User: What surface of the target does this minibinder cover?

Advisor: It covers a patch of helices, loops and a little strand on an intracellular sulfur oxidation DsrE/DsrF family protein from Pseudomonadota. The structures are computed, and every effect on binding comes from a model's assessment of the interface, not from measurement.

User: Here are the sequences.

Target: MTILRRWFAAILLSLLSCTAAQGAQKEEKVVYHVNDASNATAALRNIRNHLDASPQATIVLVAHGPGIDFLLDGAIDKQGTPYDVVVRELVKRGVSFRVCNNTLQGRNIDRQRVLPEAVIVPSGVAELSRLQAQEGYVYIKP

Starting binder: SLLKEIIIEILEEIIAEIKREEEEEQAKESERLRRLEERIAAYRAAGNYRMAAEVEAEYEYYFQISQERRLEYKDLQLPYYLIIMELRQ

Modelled complex:
């Protein structure tokens, strides 16, 4: 009886150790940097492919300067598809889109023009830095 | 194919009707927000910052409703766009 209980305990501890080790795997966090709207289609495709390969990845896109243009109401791609449709799809998949307020102010763009899914942050470059330095995000520029 | 092009045109007309309804609603919502902005400015000019803050809270309430409605209209359009994108492959 005692030997058999020791065997079961060792097996259970081994299983718990394996599960705990697997659950301790670092979460993948990625920030995509868009500073030119000409790269928006490539960035969105890269993000979709990234989620297809790594569904548990936490993905943020930060846009500033000319890069915010695809996150404004009425923006369309070269095929005539509104960017807001693709943005909405990716937001439903957990992607966060962040827009630089300093860019909005500098270009006199009303916040009502920003897509409702997007989060307005004080500074795009500060958000990129904060995510990397303080939250462990990996940086990708498409 | 000609059939795919006809289907795409029908779906695009449905989307256009949804967008026309959204534009009408957005115009009403924008006018409400503009009037609230005028009231905020008037209270601030009169030094009545307590009332300005109350109207600012009302502004943010209706702004959030407006943003939620924009998302609802996008969700109405999304299935039609997905079909169009599939047909164009």
């Amino acid at each position: 009886m005692t030997i058999l209980r020791r065997w079961f305990a060792a097996i259970l501890l081994s299983l718990l150790s394996c599960t705990a080790a697997q659950g301790a795997q670092k979460e993948e966090k990625v920030v995509y940097h868009v500073n030119d709207a000409s790269n928006a289609t490539a960035a969105l495709r890269n993000i979709r492919n990234h989620l297809d390969a790594s569904p548990q990845a936490t993905i943020v896109l930060v846009a500033h300067g000319p890069g915010i243009d695809f996150l404004l109401d009425g923006a369309i791609d070269k095929q005539g598809t509104p960017y807001d449709v693709v943005v909405r799809e990716l937001v439903k998949r957990g992607v966060s889109f962040r827009v630089c307020n300093n860019t909005l102010q500098g270009r006199n763009i009303d916040r009502q023009r920003v897509l409702p899914e997007a989060v307005i942050v004080p500074s795009g470059v500060a958000e990129l830095s904060r995510l990397q330095a303080q939250e462990g995000y990996v940086y990708i520029k498409p | 194919s000609l059939l795919k092009e006809i289907i795409i045109e029908i779906l695009e007309e449905i989307i256009a009707e949804i967008k026309r309804e959204e534009e009408e609603e957005q115009a009403k919502e924008s006018e409400r927000l503009r009037r609230l902005e005028e009231r905020i400015a008037a209270y601030r000019a009169a030094g009545n910052y307590r009332m300005a803050a109350e109207v600012e809270a009302e502004y943010e309430y209706y702004f959030q409703i407006s943003q939620e409605r924009r998302l609802e209209y996008k969700d109405l359009q999304l299935p039609y766009y997905l079909i169009i994108m599939e047909l164009r492959q």

With this binder as the template, what do L71A and L78H do?

Advisor: Both lie in the binder's second helix, Leu71 against the target's Arg88, Pro116 and Glu117, and Leu78 against its Lys92. Predicted binding is stronger, so this mutant becomes the template. The pose shifts: Ala71 keeps only Pro116, while His78 rests on the target's Val85, Arg88 and Glu89 and hydrogen-bonds to Glu89. A polar ring may suit this partly charged patch, though either mutation could be responsible.

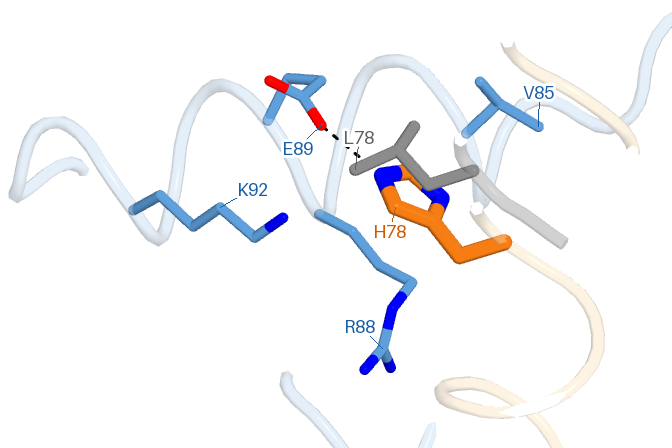
L78H near the target's Val85, Arg88, Glu89 and Lys92, with the old side chain gray, the new one orange and target residues blue. Here and below, any dashes link polar atoms that lie close in one sampled model; the description keeps to bonds found in a majority of the models.

User: What about D75N with Y81F?

Advisor: Asp75 forms a salt bridge with the target's Arg88, and Tyr81 lies against its Pro82 and Val85. The mutant is far less likely to bind, by the model, which cannot place it reliably. Losing the charge, the hydroxyl or both may be the cause.

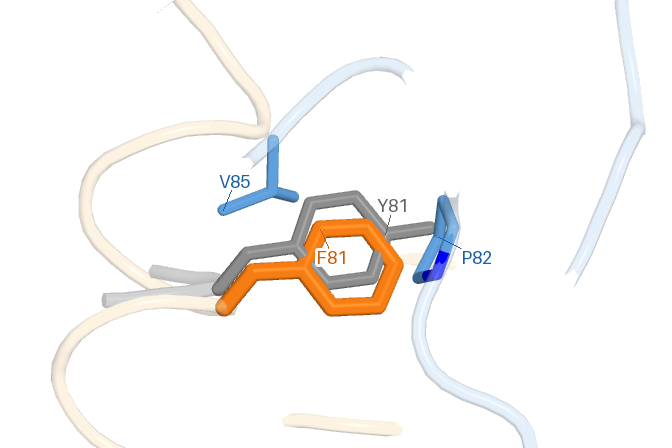
Y81F beside the target's Pro82 and Val85.

User: And K28E with Q67R?

Advisor: Lys28 has no lasting target contact, and Gln67 grazes the target's Gln112 and Val114 to Pro116. The pair is predicted to be neutral, so the template stays. Arg67 hydrogen-bonds to the backbone of that target loop, without evident benefit.

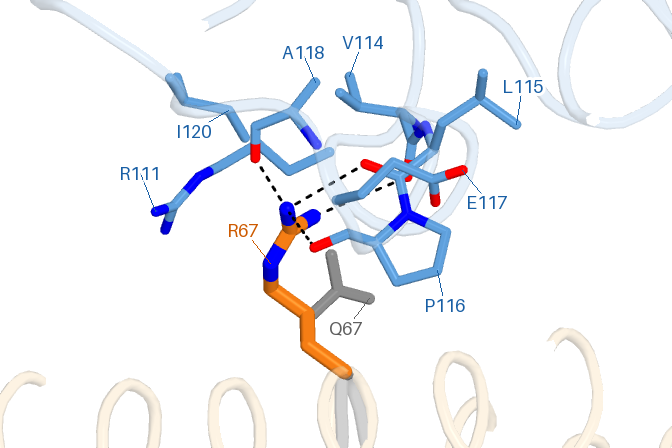
Q67R along the target's Val114 to Ala118.

User: How about L33F and Q67H?

Advisor: Leu33, in the first helix, touches the target's Gln112, and Gln67 skims the same loop. This pair is expected to hurt. Phe33 keeps Gln112 and His67 hydrogen-bonds to the target's Pro116 backbone, but the binder's Arg70 loses its salt bridge to the target's Asp73. Other mutants lose that bridge harmlessly, so the cause is unclear.

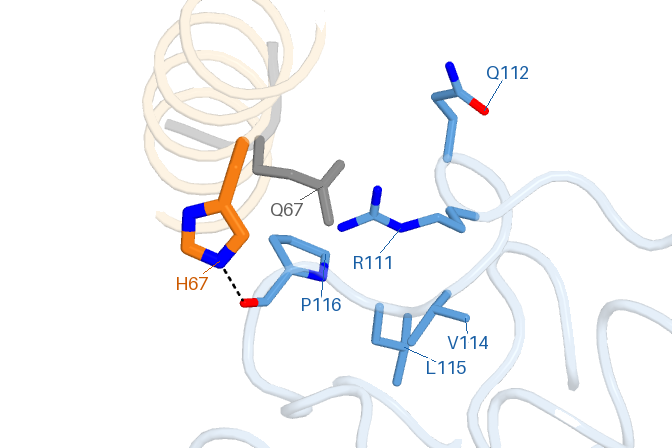
Q67H near the target's Val114, Leu115 and Pro116.

User: What happens with R70F, D75R and L82M?

Advisor: On the target, Arg70 pairs with Asp73, hydrogen-bonds to the Gln112 and Val114 backbone and leans on Pro116. Asp75 pairs with Arg88, and Leu82 brushes Val85 and Glu89. Predicted binding is much weaker, with no dependable pose. Phenylalanine cannot make those hydrogen bonds, and Arg75 would face a like charge; either could matter.

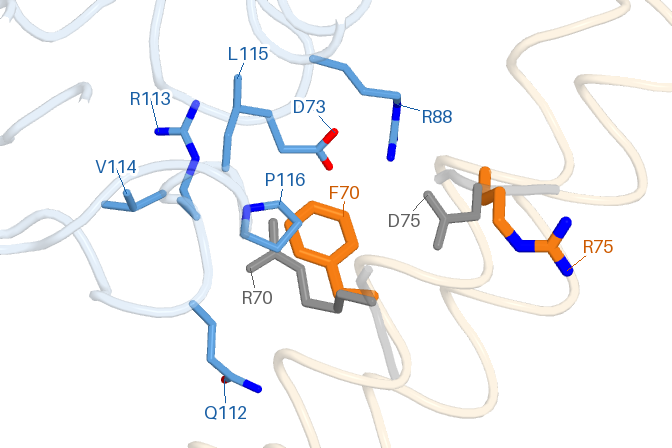
R70F and D75R near the target's Asp73, Arg88 and Pro116.

User: And R44E, K74Y and L76A?

Advisor: Only Lys74 has steady contacts, pairing with the target's Asp73 and lying against its Arg88. Predicted binding is about the same, and the template stays. Tyr74 hydrogen-bonds to Asp73 and touches the target's Asp84, Arg88, Leu115 and Pro116, perhaps just trading one set of contacts for another.

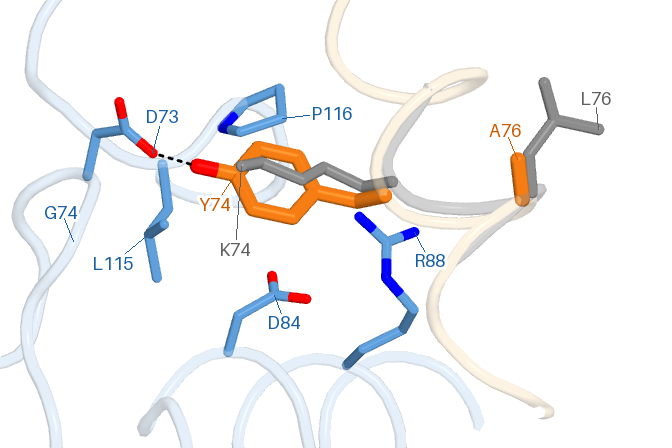
K74Y and L76A, with the target's Asp73, Asp84, Arg88 and Pro116.

User: What do A42R and D75E do?

Advisor: Ala42 makes no regular target contact, while Asp75 pairs with the target's Arg88. The mutations are predicted to be beneficial and are carried forward. Glu75 forms salt bridges with both Arg88 and the target's Lys92. Since Arg42 finds no steady partner, the longer acid is the likelier cause.

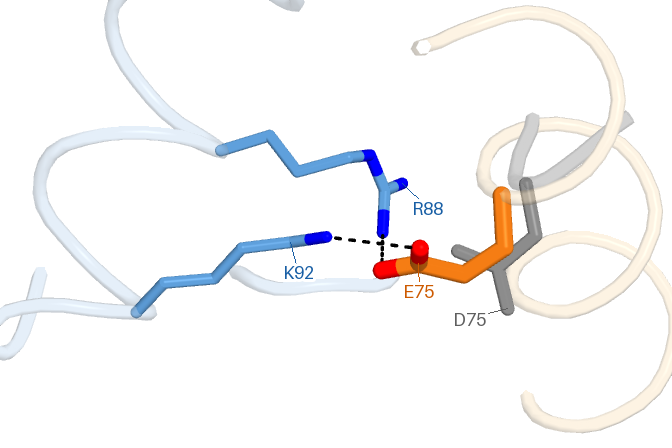
D75E with the target's Arg88 and Lys92.

User: How do S30L, L33F and H78I fare?

Advisor: Ser30 hydrogen-bonds to the target's Gln112, which Leu33 also touches. His78 sits on the target's Val85, Arg88 and Glu89, hydrogen-bonding to the last. The trio is expected to hurt badly, and no reliable pose emerges. Replacing two hydrogen-bonding side chains with hydrophobic ones may contribute, as may the bulkier Phe33.

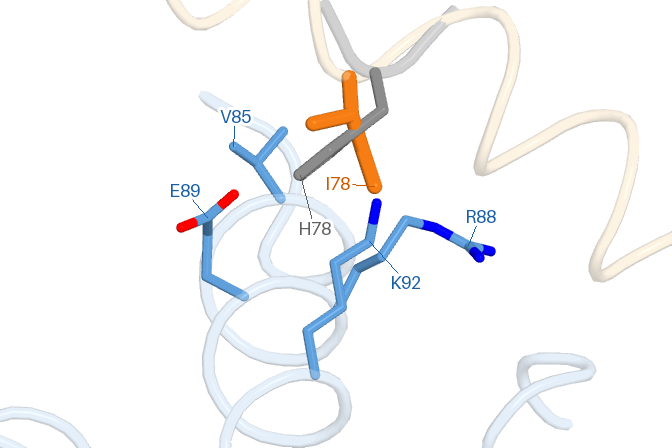
H78I laid onto the earlier pose, by the target's Val85, Arg88 and Glu89.

User: What about K74N with Y81I?

Advisor: Lys74 contacts the target's Asp73, Arg88 and Pro116, and Tyr81 covers its Pro82 and Val85. The model finds this mutant about as likely to bind, so it is set aside. Asn74 hydrogen-bonds to the target's Glu117, while Ile81 only grazes Val85. The tyrosine appears dispensable in this combination.

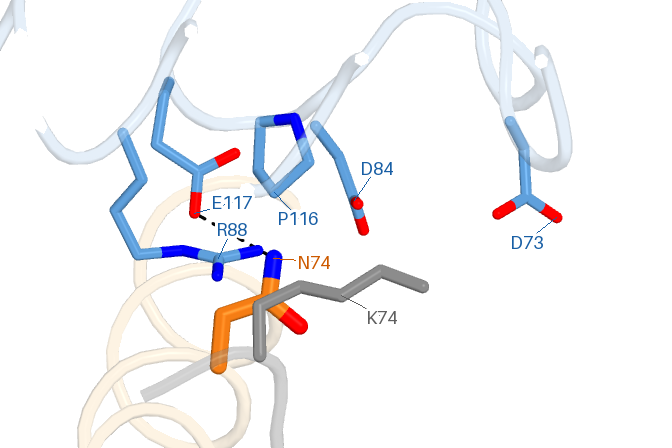
K74N among the target's Asp73, Arg88 and Glu117.

User: And K74G alone?

Advisor: This removes the side chain that pairs with the target's Asp73 and touches its Arg88 and Pro116. The mutant is more likely to bind, by the model, and becomes the template. Gly74 scarcely reaches Arg88, but the binder's His78 gains a hydrogen bond to it. Extra room may help, though His78 also gains that bond in the neutral Asn74 mutant.

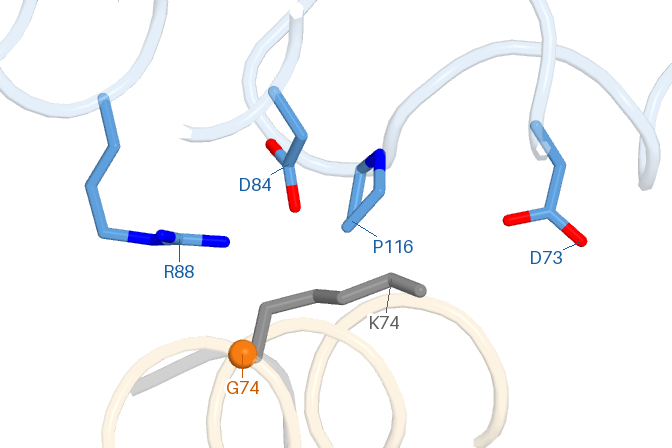
K74G near the target's Asp73, Asp84, Arg88 and Pro116.

User: What do R70N and L82Y do?

Advisor: Arg70 hydrogen-bonds to the target's Gln112 and Val114 backbone and rests on Pro116; Leu82 lightly touches its Val85 and Glu89. The pair is predicted to be strongly deleterious, leaving the pose uncertain. Asparagine may be too short to reach that backbone, though Tyr82 could also interfere.

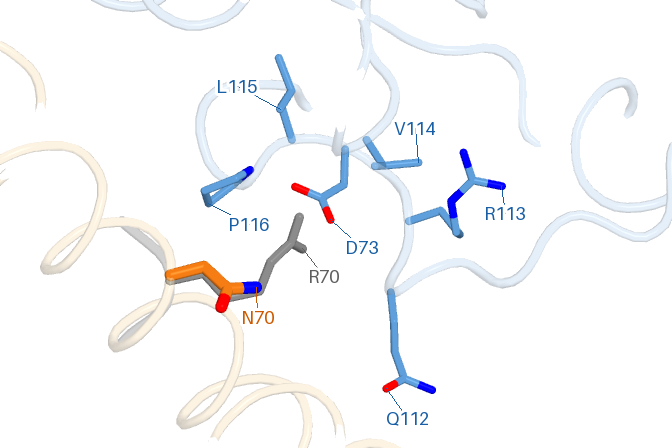
R70N by the target's Gln112, Val114 and Pro116.

User: How about N48D?

Advisor: Asn48 sits in a binder loop without steady target contact. The mutation is predicted to be neutral and is not kept. Asp48 has no partner either, which probably explains the result.

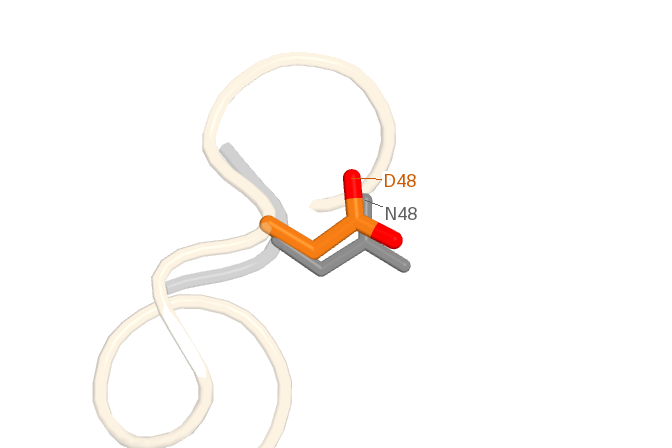
N48D, with no target residue close enough to draw.

User: And R70P?

Advisor: Arg70 still holds the target's loop at Gln112, Val114 and Pro116. Predicted binding is far weaker, and the model settles on no convincing pose. Proline removes those hydrogen bonds and tends to disrupt helices, so this implicates position 70 without separating the two effects.

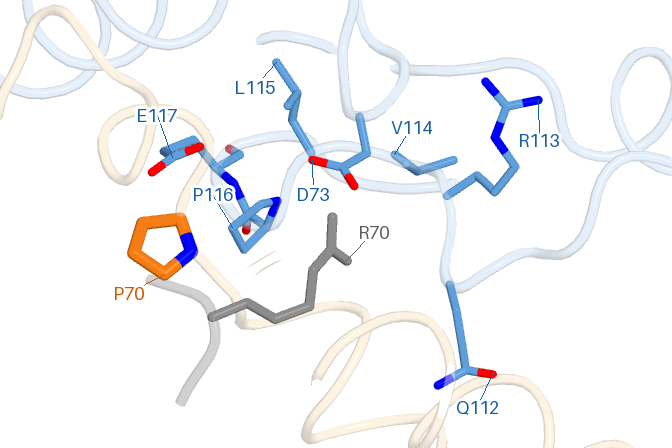
R70P laid onto the earlier pose, by the target's Gln112 to Pro116.

User: What happens with E75V and Y81S?

Advisor: Glu75 pairs with the target's Lys92, and Tyr81 lies on its Pro82 and Val85. The model rates this mutant much less likely to bind and cannot position it confidently. Lost charge at 75 is a recurring suspect, but serine also gives up hydrophobic bulk.

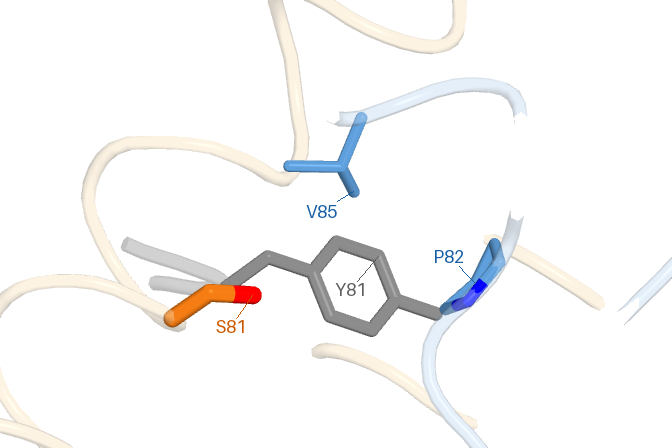
Y81S laid onto the earlier pose, beside the target's Pro82 and Val85.

User: And R70Q with E75D?

Advisor: Arg70 bonds to the target's loop backbone, and Glu75 to its Lys92. These mutations are expected to hurt greatly, with no trustworthy pose. Earlier templates accommodate Asp75, so suspicion falls more on Gln70, which is shorter than arginine and uncharged.

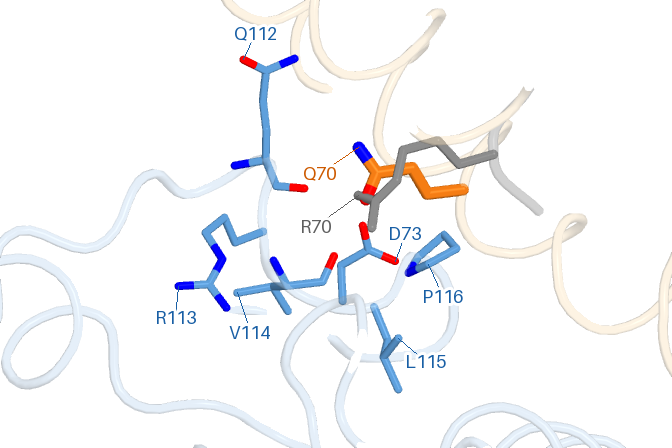
R70Q laid onto the earlier pose, near the target's Gln112, Val114 and Pro116.

User: What about Q26N and S30G?

Advisor: Gln26 brushes the target's Gln112, and Ser30 hydrogen-bonds to it. Predicted binding hardly changes, so the template stays. Both new residues only skim Gln112, but the binder's Ser66 now hydrogen-bonds to it, possibly compensating.

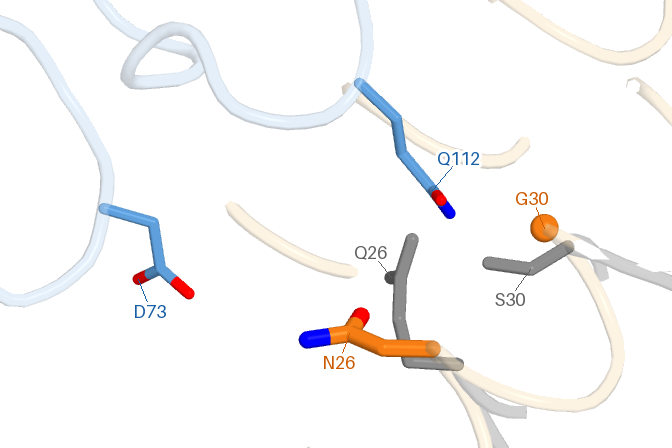
Q26N and S30G, with the target's Asp73 and Gln112.

User: How do Q26N, E60W and S66L fare?

Advisor: Gln26 grazes the target's Gln112, Glu60 pairs with its Arg111, and Ser66 has no steady contact. The combination is expected to help and becomes the template. Trp60 lies against Arg111 and the target's Ile120, while the binder's Glu37 and Glu56 take up salt bridges to Arg111. Asn26 loses contact and Leu66 just reaches Gln112. An aromatic ring plausibly suits that arginine and isoleucine, but tryptophan's contribution is not isolated.

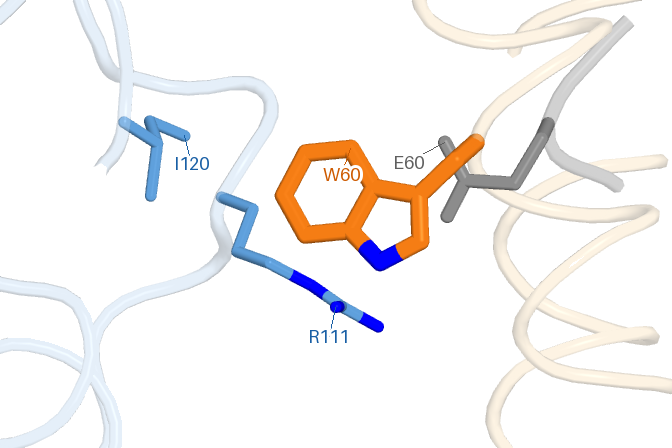
E60W beside the target's Arg111 and Ile120.

User: Which design is best overall?

Advisor: That last mutant, carrying Q26N, A42R, E60W, S66L, L71A, K74G, D75E and L78H. Its modelled interface is confident, and predicted binding is far stronger than at the start.

Final binder: SLLKEIIIEILEEIIAEIKREEEEENAKESERLRRLEERIARYRAAGNYRMAAEVEAEYWYYFQILQERRAEYGELQHPYYLIIMELRQ

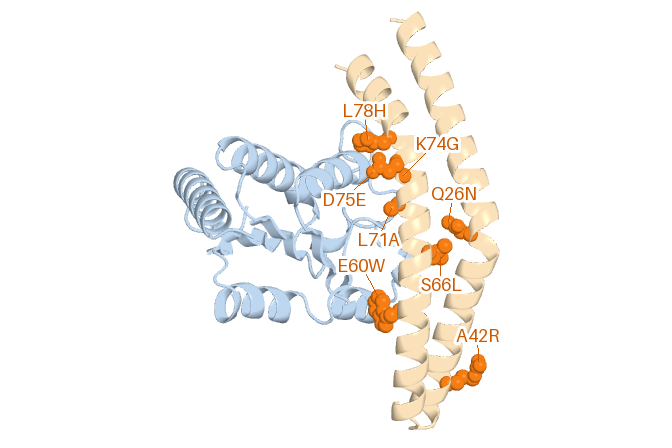
The final complex, target pale blue and binder pale orange, with side chains that differ from the start as orange spheres.

User: What does this target want from a binder?

Advisor: The predictions favor arginine at binder position 70, against the target's Gln112 to Pro116 loop, and an acid at 75, preferably glutamate, facing its Arg88 and Lys92. Every mutant lacking either fares far worse, although most carry other mutations too.

They also favor glycine at 74 and, in combination, alanine at 71 with histidine at 78, where a ring can both pack and hydrogen-bond. Around the target's Arg111 and Ile120, the best design places aromatics at 59, 60 and 63, with acids at 37 and 56 near the arginine. Its Ser30 and Leu33 meet the target's Gln112, and Tyr81 covers the target's Pro82 and Val85, though isoleucine there seems tolerable.

Avoid replacing Arg70, removing or reversing the charge at 75 and, more tentatively, putting phenylalanine at 33. Extra contacts alone, as Arg67 and Tyr74 suggest, need not strengthen predicted binding.